The target, a VRR-NUC domain-containing protein or possibly one domain of it: MQKKKKRLMGKKSRAAGARFELKVRNALESEGWIVDKWSNNVDLDEKKLIKARRKYNPFKRVLGIGTGFPDFIVFRQKGKNYEIVGIEVKTGGNLDKVEKEKCRWYLDNKIFSKIKIAKPERAGRRINVQYIDFGKKYKK

The starting design, a 71-residue minibinder: MEKLTESQKIAFETAKKILKKELKKLKASGNKSKKIKKKIKSIEKIVKSKGFIESFKQAGIIDLEYLLKNQ

Predicted starting complex, target first:
Amino acid sequence: MQKKKKRLMGKKSRAAGARFELKVRNALESEGWIVDKWSNNVDLDEKKLIKARRKYNPFKRVLGIGTGFPDFIVFRQKGKNYEIVGIEVKTGGNLDKVEKEKCRWYLDNKIFSKIKIAKPERAGRRINVQYIDFGKKYKK
Amino acid sequence: MEKLTESQKIAFETAKKILKKELKKLKASGNKSKKIKKKIKSIEKIVKSKGFIESFKQAGIIDLEYLLKNQ
């Protein structure tokens, strides 16, 4: 069973990721933040913001939903202004090289004031959301 | 005062559209509580106001601590 369940393990891993992403969104909304998916991405060759592309999924015969990077934009009112934060959900808490370069680009261009990585953190029997500041983790 | 780059304009217009969507959702909820009315008013002020864009021009960031230091 377990040796032939590589396909099921892949499905369980994707499902766990989707559940955690929803947990992150719910946690952010419960803090009173306005949360939505970010619809843009970065073209590192052209050094510019681009729309997240839709990709055809031949197995489902529909346009797949392209995702932006980072996963979420978050607004929190602070006085008369809003703090704008990008959130990338990573269960391991690590970004690859391309993702790091995109985060750096966003911060350099002052599009987000902060970018945080949301990862699971055990607190006894519960899974909480831990936030890692990109700028502190990948300091130059 | 430095002008926004094209990428910054696109990013902030995307952010503004998201706030407009939230505003529509709040208004459609029919919730007349004081808290929701205040939230609607604060979002309307940002969406309609050149102040939102002025803040983005100044810093490219809406961060209360940063903006206070530079005003």

The site was a largely hydrophobic surface of target strands and loops, built from Ile34, Trp38, Leu49, Phe75, Tyr82, Ile84 and Ile111, with polar groups among them. All structures and outcomes here were computed, so better and worse refer to predictions, and no affinity was measured.

The binder's first helix lay across this surface. Its Ser7 and Ile10 met the target's Leu49, Ala11 and Thr14 met Trp38, Ala15, Ile18 and Leu19 gathered around Phe75, and Lys21 formed a salt bridge with Asp36. From the second helix, Lys39 reached the target's Ile34, while Ser42 and Ile46 met its Tyr82. Phe56, on the third helix, rested on the target's Ile84, and a loop completed the binder.

The first design changed Ile18 to Gln and Gly60 to Arg, and was predicted to bind far worse than the start. Ile18 had rested against the target's Asp36 and Phe75; glutamine left Phe75 and hydrogen-bonded to Asp36, Ser39 and the Lys37 backbone. In the loop, Arg60 leaned on the target's Lys110. The binder shifted and lost its Lys21 salt bridge, so the new polar bonds may have come at the cost of a well-seated helix.

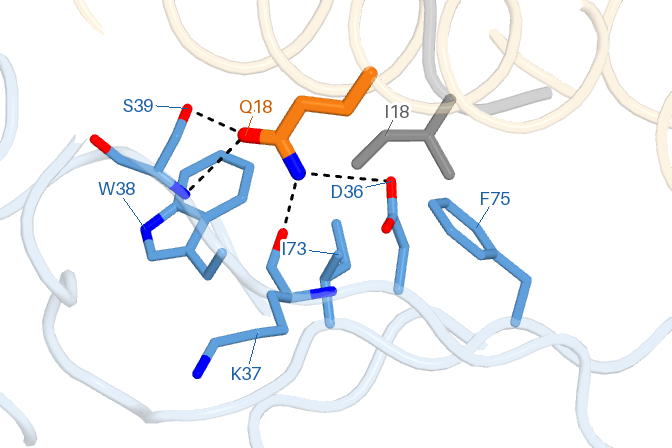
Ile18 to Gln, with the old side chain gray, the new one orange, and target residues including Asp36, Ser39 and Phe75 blue. In every panel, a dashed line is a polar contact in that particular model; the text counts only contacts that most of the models share.

Changing Lys39 to Glu and Ile43 to Val, both in the second helix, worsened predicted binding. Glu39 only grazed the target's Ile34, where lysine had packed, and Val43 remained as marginal to the target's Ile34 and Tyr82 as isoleucine had been. The binder's Lys25 also came near the target's Arg25, a possible source of repulsion.

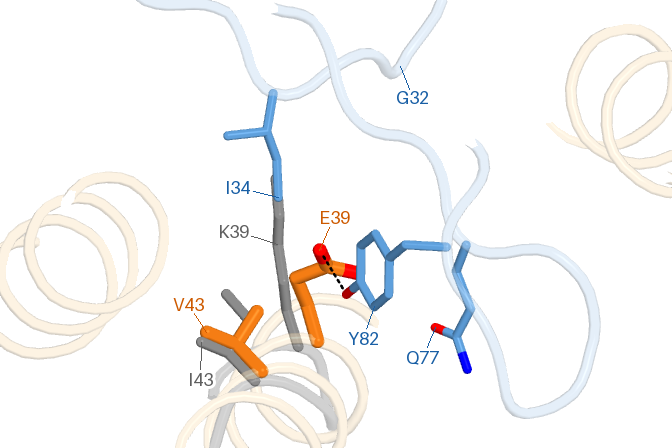
Lys39 to Glu and Ile43 to Val, beside the target's Ile34 and Tyr82.

With Ser7 to Val and Thr14 to His, the binder was predicted to bind far worse. Ser7 had hydrogen-bonded to the target's Leu49 backbone, and Thr14 to its Asn40 while lying against Trp38. The variant could not be placed reliably, so it is only an inference that these first-helix sites needed their small hydroxyl-bearing side chains.

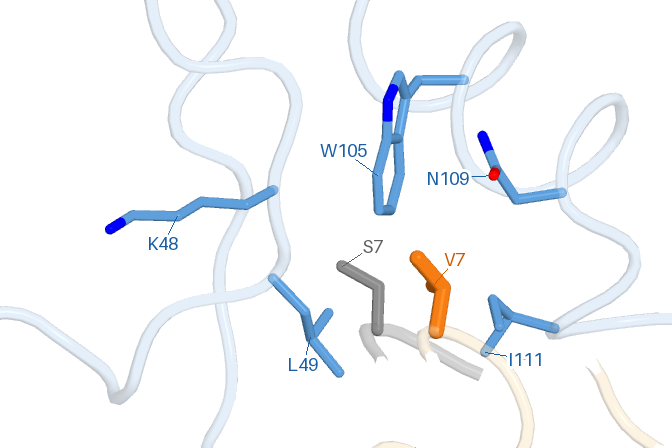
Ser7 to Val, near the target's Leu49 and Trp105.

In the loop, Gly60 to Gln and Ile61 to Leu left predicted binding about the same. Glycine had scarcely reached the target's Lys110, whereas glutamine hydrogen-bonded to the backbone there and at Phe112. Leu61 lost isoleucine's faint contacts, and Ser42 lost its bond to the target's Tyr82. The added bonds brought no net benefit, and the start remained the working design.

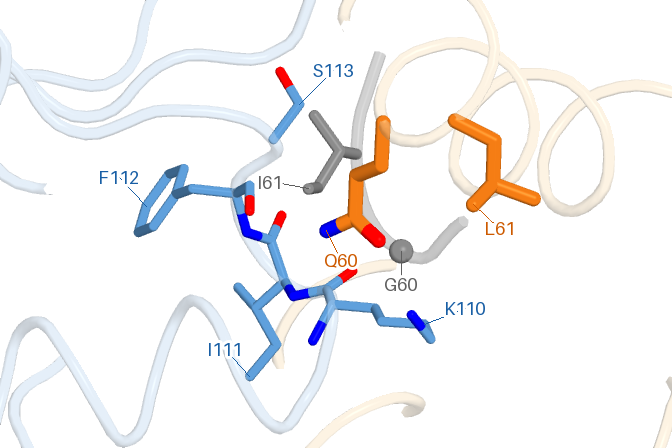
Gly60 to Gln and Ile61 to Leu by the target's Lys110 to Ser113, with the old binder laid onto the new pose.

A design carrying Leu19 to Lys and Ser55 to Thr was predicted to bind much worse. No dependable arrangement of the complex emerged. Leu19 had covered the target's Phe75, while Ser55, in the third helix, had no lasting contact. A charge forced against an aromatic surface seemed the likelier cause, although the changes were not separated.

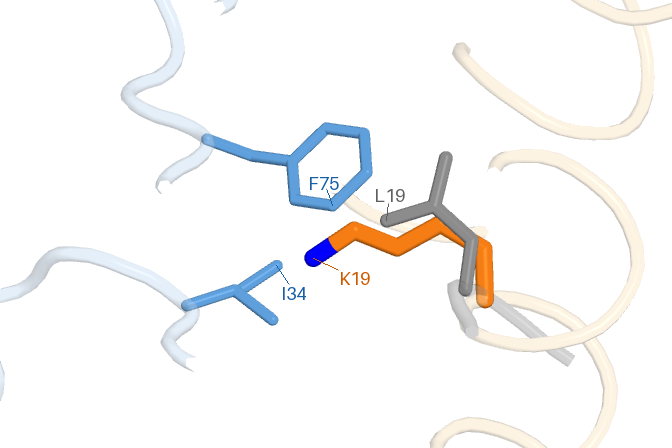
Leu19 to Lys near the target's Ile34 and Phe75, with the variant laid onto the earlier design's pose.

Ala11 to Met, together with Ile61 to Leu, lowered predicted binding. Alanine had fitted against the target's Trp38 and Ile111, and methionine extended to Ile73, Ile84 and Phe112 as well; Leu61 again found no regular partner. However, the binder's Thr14 lost its bond to Asn40, and its Ser7 left Trp105. The longer side chain may have gained surface by unsettling its neighbours.

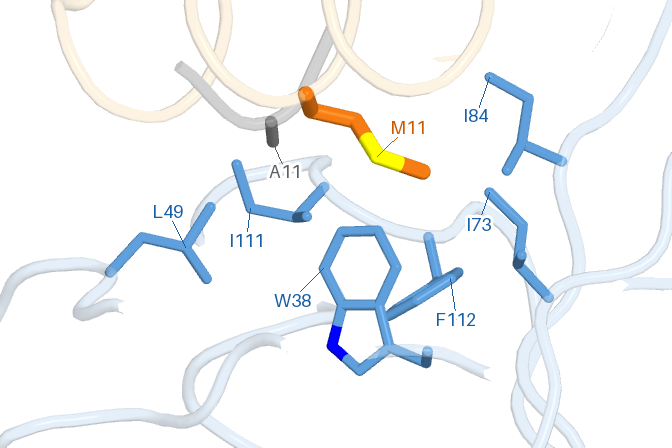
Ala11 to Met, among the target's Trp38, Ile73, Ile84 and Ile111.

The design with Leu19 to Phe and Glu22 to Asp was predicted to bind worse. Phe19 kept the target's Phe75 and added Ile34, but Asp22 gave up glutamate's packing on Ile34 and sat near the target's Asp36. The binder moved, taking its Ala15 off Phe75. Either the ring's bulk or the neighbouring negative charges could have been responsible.

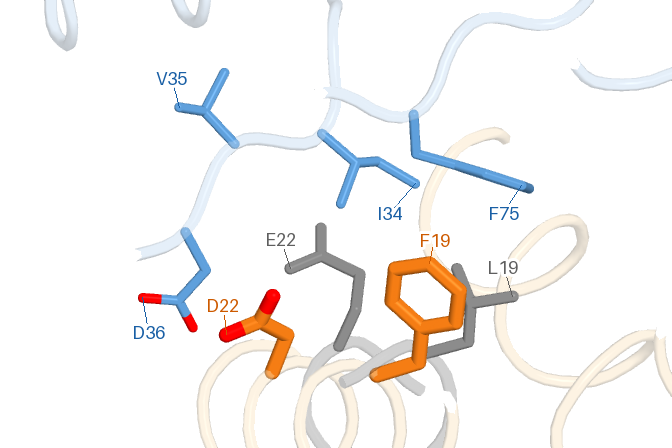
Leu19 to Phe and Glu22 to Asp, with the target's Ile34, Asp36 and Phe75.

When Ala11 went to Trp and Leu19 to Val, predicted binding fell sharply. There was no trustworthy pose from which to read new contacts. Tryptophan plausibly overfilled alanine's place against the target's Trp38 and Ile111, in keeping with the methionine result, while valine may have fallen short of its Phe75.

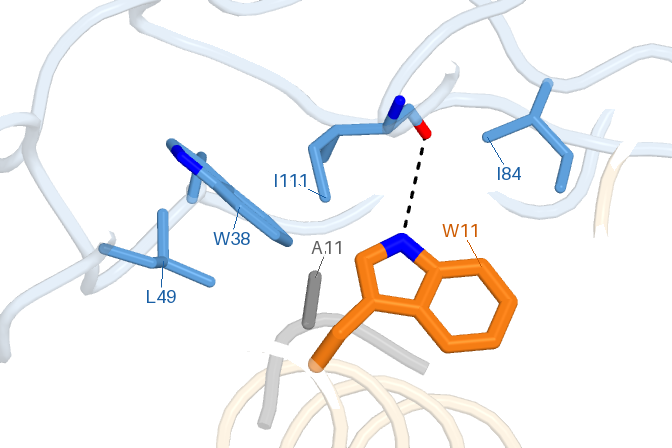
Ala11 to Trp, near the target's Trp38, Leu49 and Ile111.

Thr14 to Ser and Glu22 to Ser made little difference to predicted binding. Ser14 preserved both the packing on the target's Trp38 and the hydrogen bond to its Asn40, suggesting that threonine's methyl group was dispensable. Ser22 largely withdrew from the target's Ile34 without evident cost. Neither change was kept.

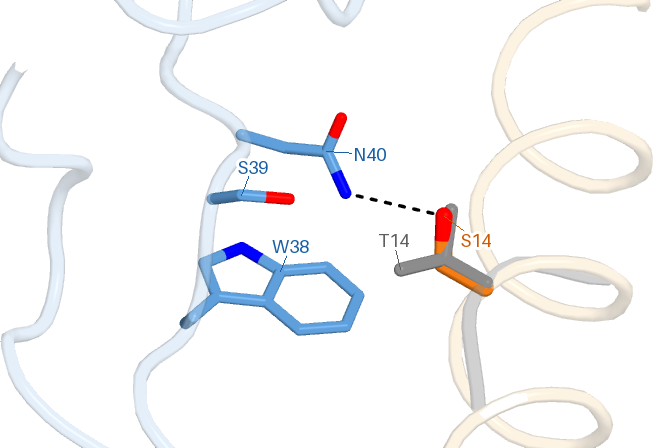
Thr14 to Ser, beside the target's Trp38 and Asn40.

Pairing Ala15 to Ile with Phe52 to Thr gave a design predicted to bind about as well as the start. Position 15 exchanged the target's Phe75 for Ile73, one hydrophobic partner for another. Position 52, in the third helix, had no persistent contact in either form. The working design stayed as it was.

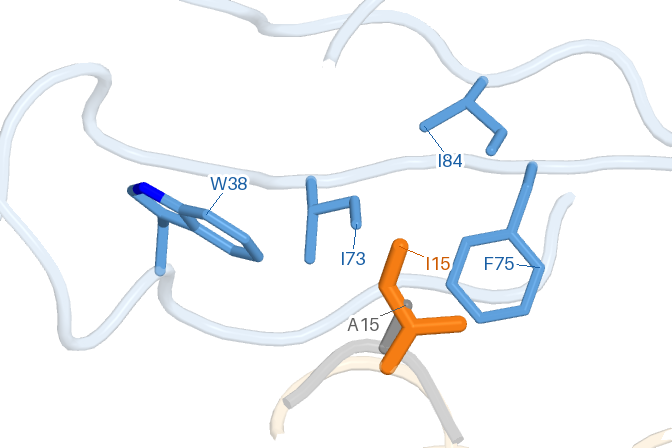
Ala15 to Ile, facing the target's Ile73 and Phe75.

Next came Ser42 to Ile and Ala59 to Gly, and this design was predicted to bind better. Ile42 gave up serine's hydrogen bond to the target's Tyr82 and merely brushed that residue. Where Ala59 had grazed the target's Lys110, Gly59 made a backbone-to-backbone hydrogen bond with Ser113. Further along, the binder's Leu64 bonded to the backbone of the target's Lys80 and packed against Lys80 and Asn81. Glycine's flexibility may have let the loop settle along the target, though neither change was tested alone. This became the working design.

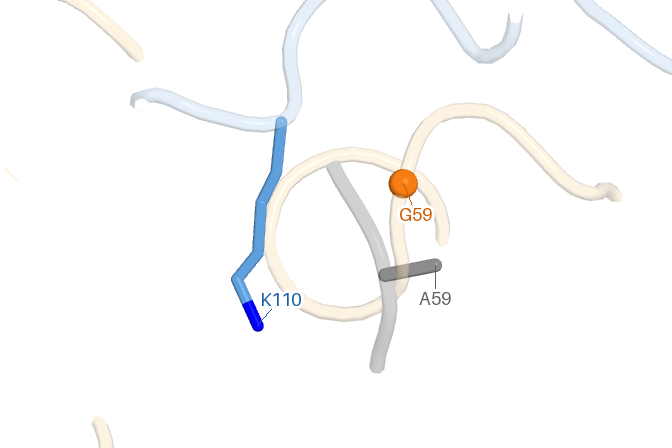
Ala59 to Gly near the target's Lys110, with the old binder laid onto the new pose.

On that background, Glu22 to Tyr and Ile62 to Leu left predicted binding essentially unchanged. Tyr22 lay on the target's Ile34, as glutamate had. Leu62 lost the target's Ile84 but kept both its packing and its backbone hydrogen bond with Tyr82, which may explain the tolerance. The pair was not retained.

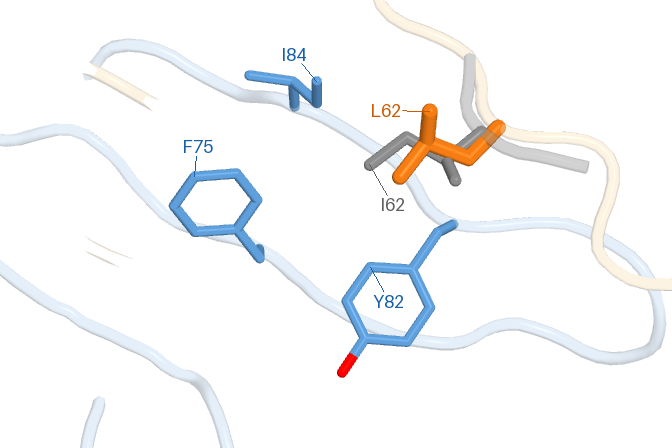
Ile62 to Leu, with the target's Phe75, Tyr82 and Ile84.

Ile43 to Leu with Glu65 to Asp was also predicted to bind about the same, and was set aside. In the working design Ile43 now packed against the target's Ile34, and leucine did likewise. In the loop, Asp65 replaced a backbone hydrogen bond to the target's Lys80 with packing and a salt bridge, apparently an even trade.

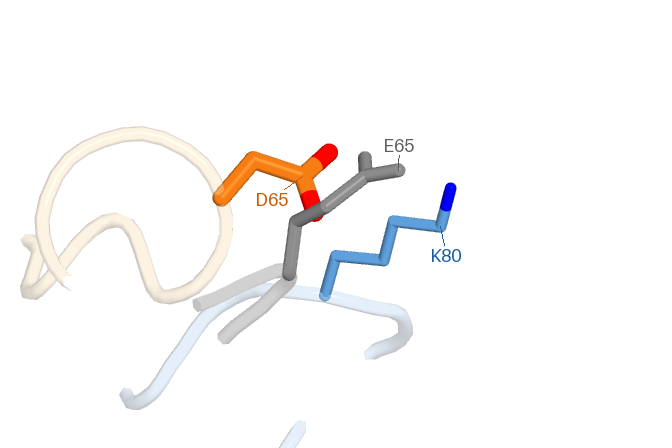
Glu65 to Asp, beside the target's Lys80.

Predicted binding worsened with Ile43 to Met and Ser55 to Glu. Methionine still reached the target's Ile34, and Glu55 lost only serine's glancing approach to the target's Ile84 and Lys110. These small differences did not explain the result.

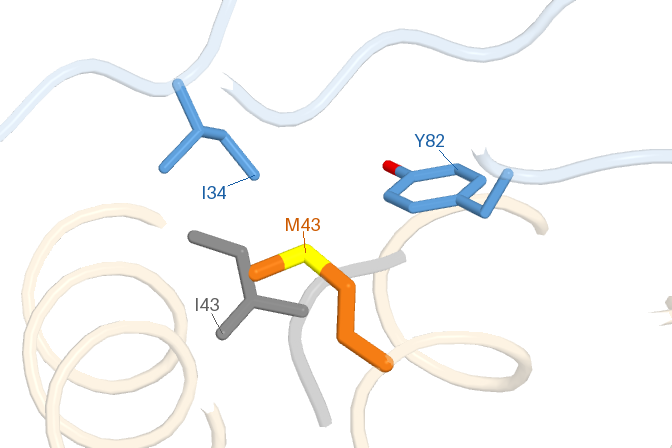
Ile43 to Met, near the target's Ile34 and Tyr82.

Changing Ile10 to Met and Ile43 to Tyr produced a design predicted to bind worse. Met10 spread from the target's Leu49 to Ile50 and Lys51, and Tyr43 kept Ile34 while adding packing and a hydrogen bond with Tyr82. Meanwhile the binder's Lys39 and Ile46 came away from Ile34 and Tyr82, respectively. The large ring may have displaced its neighbours on the second helix.

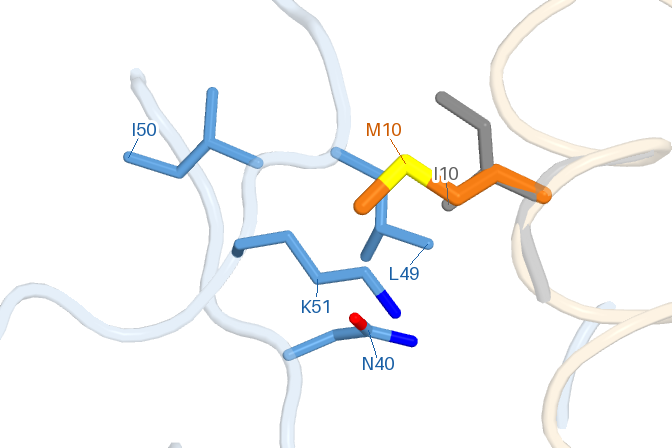
Ile10 to Met, alongside the target's Leu49, Ile50 and Lys51.

With Ala15 to Val and Lys39 to Leu, predicted binding held level. Val15 met the target's Trp38 and Ile84 in place of Phe75, while Leu39 let go of the target's Ile34, suggesting that this contact was not essential. Neither change went forward.

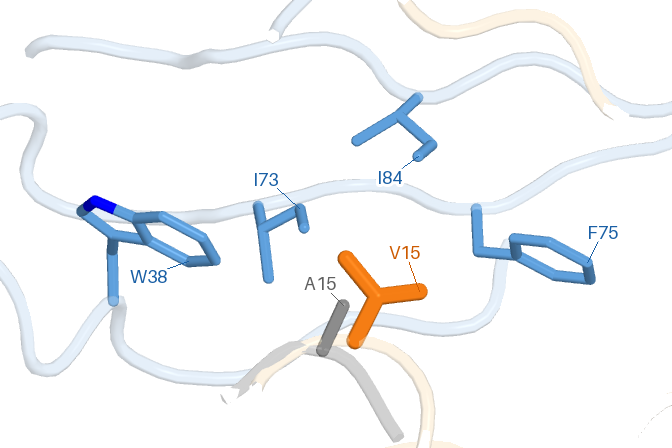
Ala15 to Val, among the target's Trp38, Phe75 and Ile84.

The loop changes Ile62 to Met and Asp63 to Ile were predicted to weaken binding. Ile62 had packed against the target's Tyr82 and Ile84 and bonded to the Tyr82 backbone; methionine held none of this. Position 63 only traded a light touch on the target's Lys80 and Asn81 for one on Ile84. Release of the loop's anchor at 62 was the simplest reading.

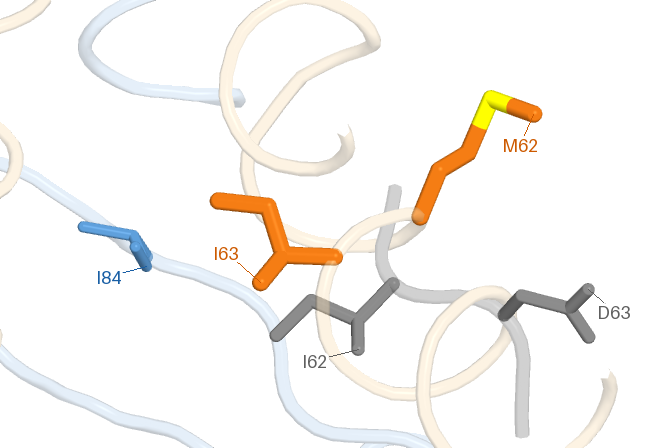
Ile62 to Met and Asp63 to Ile near the target's Ile84, with the old binder laid onto the new pose.

Combining Ala15 to Ile with Ile62 to Leu brought no appreciable change in predicted binding. Ile15 kept the target's Phe75 and added Trp38, Ile73 and Ile84, while Leu62 again held Tyr82 but lost Ile84. The binder's Phe56 also left the target's Ile111. Hydrophobic packing seemed merely to have been redistributed, and the working design stood.

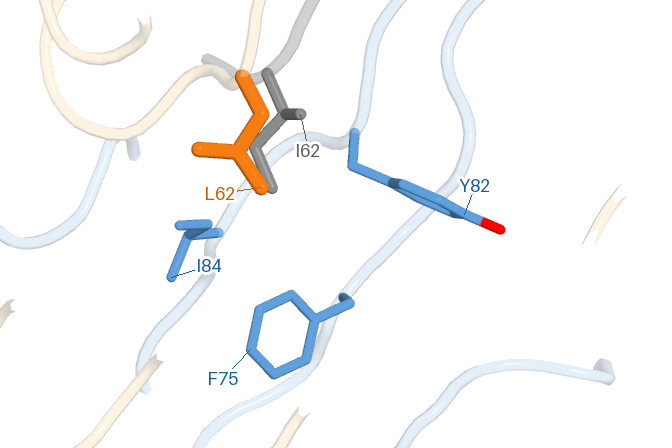
Ile62 to Leu, against the target's Phe75, Tyr82 and Ile84.

A design with Ile18 to Val and Leu68 to Lys was predicted to bind better, and both changes were kept. In the working design Ile18 had packed only against the target's Asp36; valine reached Ile73 and Phe75 too, perhaps because a smaller hydrophobic group let the helix sit closer. The gain came despite the binder's Leu64 losing its backbone bond to Lys80. Position 68, in the loop, had no stable contact before or after, but a contribution from lysine could not be excluded.

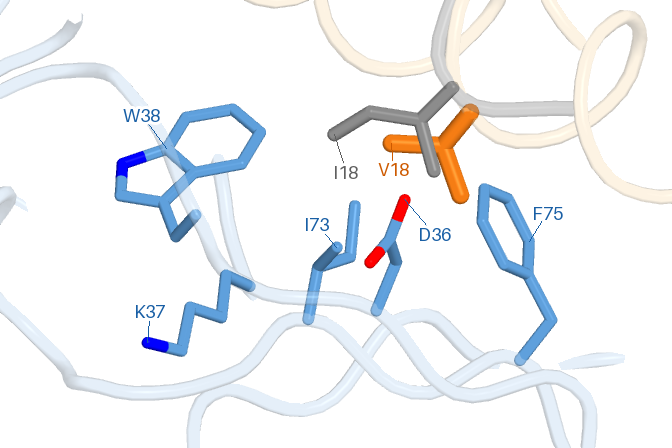
Ile18 to Val, with the target's Asp36, Ile73 and Phe75.

That design was the best overall, carrying Ile18 to Val, Ser42 to Ile, Ala59 to Gly and Leu68 to Lys, and it was predicted to bind far better than the start. Its sequence was: MEKLTESQKIAFETAKKVLKKELKKLKASGNKSKKIKKKIKIIEKIVKSKGFIESFKQGGIIDLEYLKKNQ

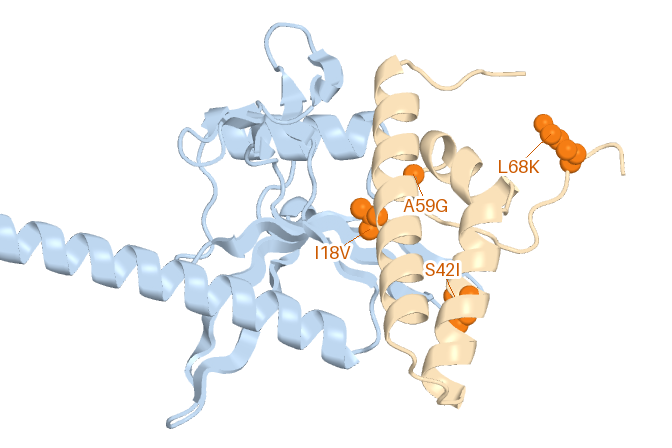
The final complex, with the target pale blue, the binder pale orange, and side chains that differ from the start as orange spheres.

Taken together, the predictions favored a closely fitted first helix with modest side chains, although the paired changes leave each single-residue preference an inference. In the final, confidently modelled interface, the binder's Ser7 and Thr14 hydrogen-bonded to the target's Leu49 backbone and Asn40, and serine had also served at 14. Alanine at 11 fitted against the target's Trp38 and Ile111, aliphatic Val18 and Leu19 covered its Ile34, Ile73 and Phe75, and Lys21 paired with its Asp36. Binder positions 15 and 22 accepted several alternatives without gain.

They also favored hydrophobic support from the rest of the binder: isoleucines at 42, 43 and 46 on the target's Tyr82 and Ile34, and phenylalanines at 52 and 56 on its Phe75, Ile84 and Ile111. The loop, with glycine at 59, lay along a target strand, its Gly60 and Ile62 making backbone hydrogen bonds to Ile84 and Tyr82. Isoleucine or leucine suited both 43 and 62.

The designs predicted to bind worse included those with bulk at binder position 11, polar or charged groups at 18 or 19, loss of the hydroxyls at 7 and 14 together, methionine or tyrosine at 43, methionine at 62, or like charges brought together across the interface. Extra contacts from a larger side chain did not by themselves improve the prediction, and often came with the loss of a neighbour's hold.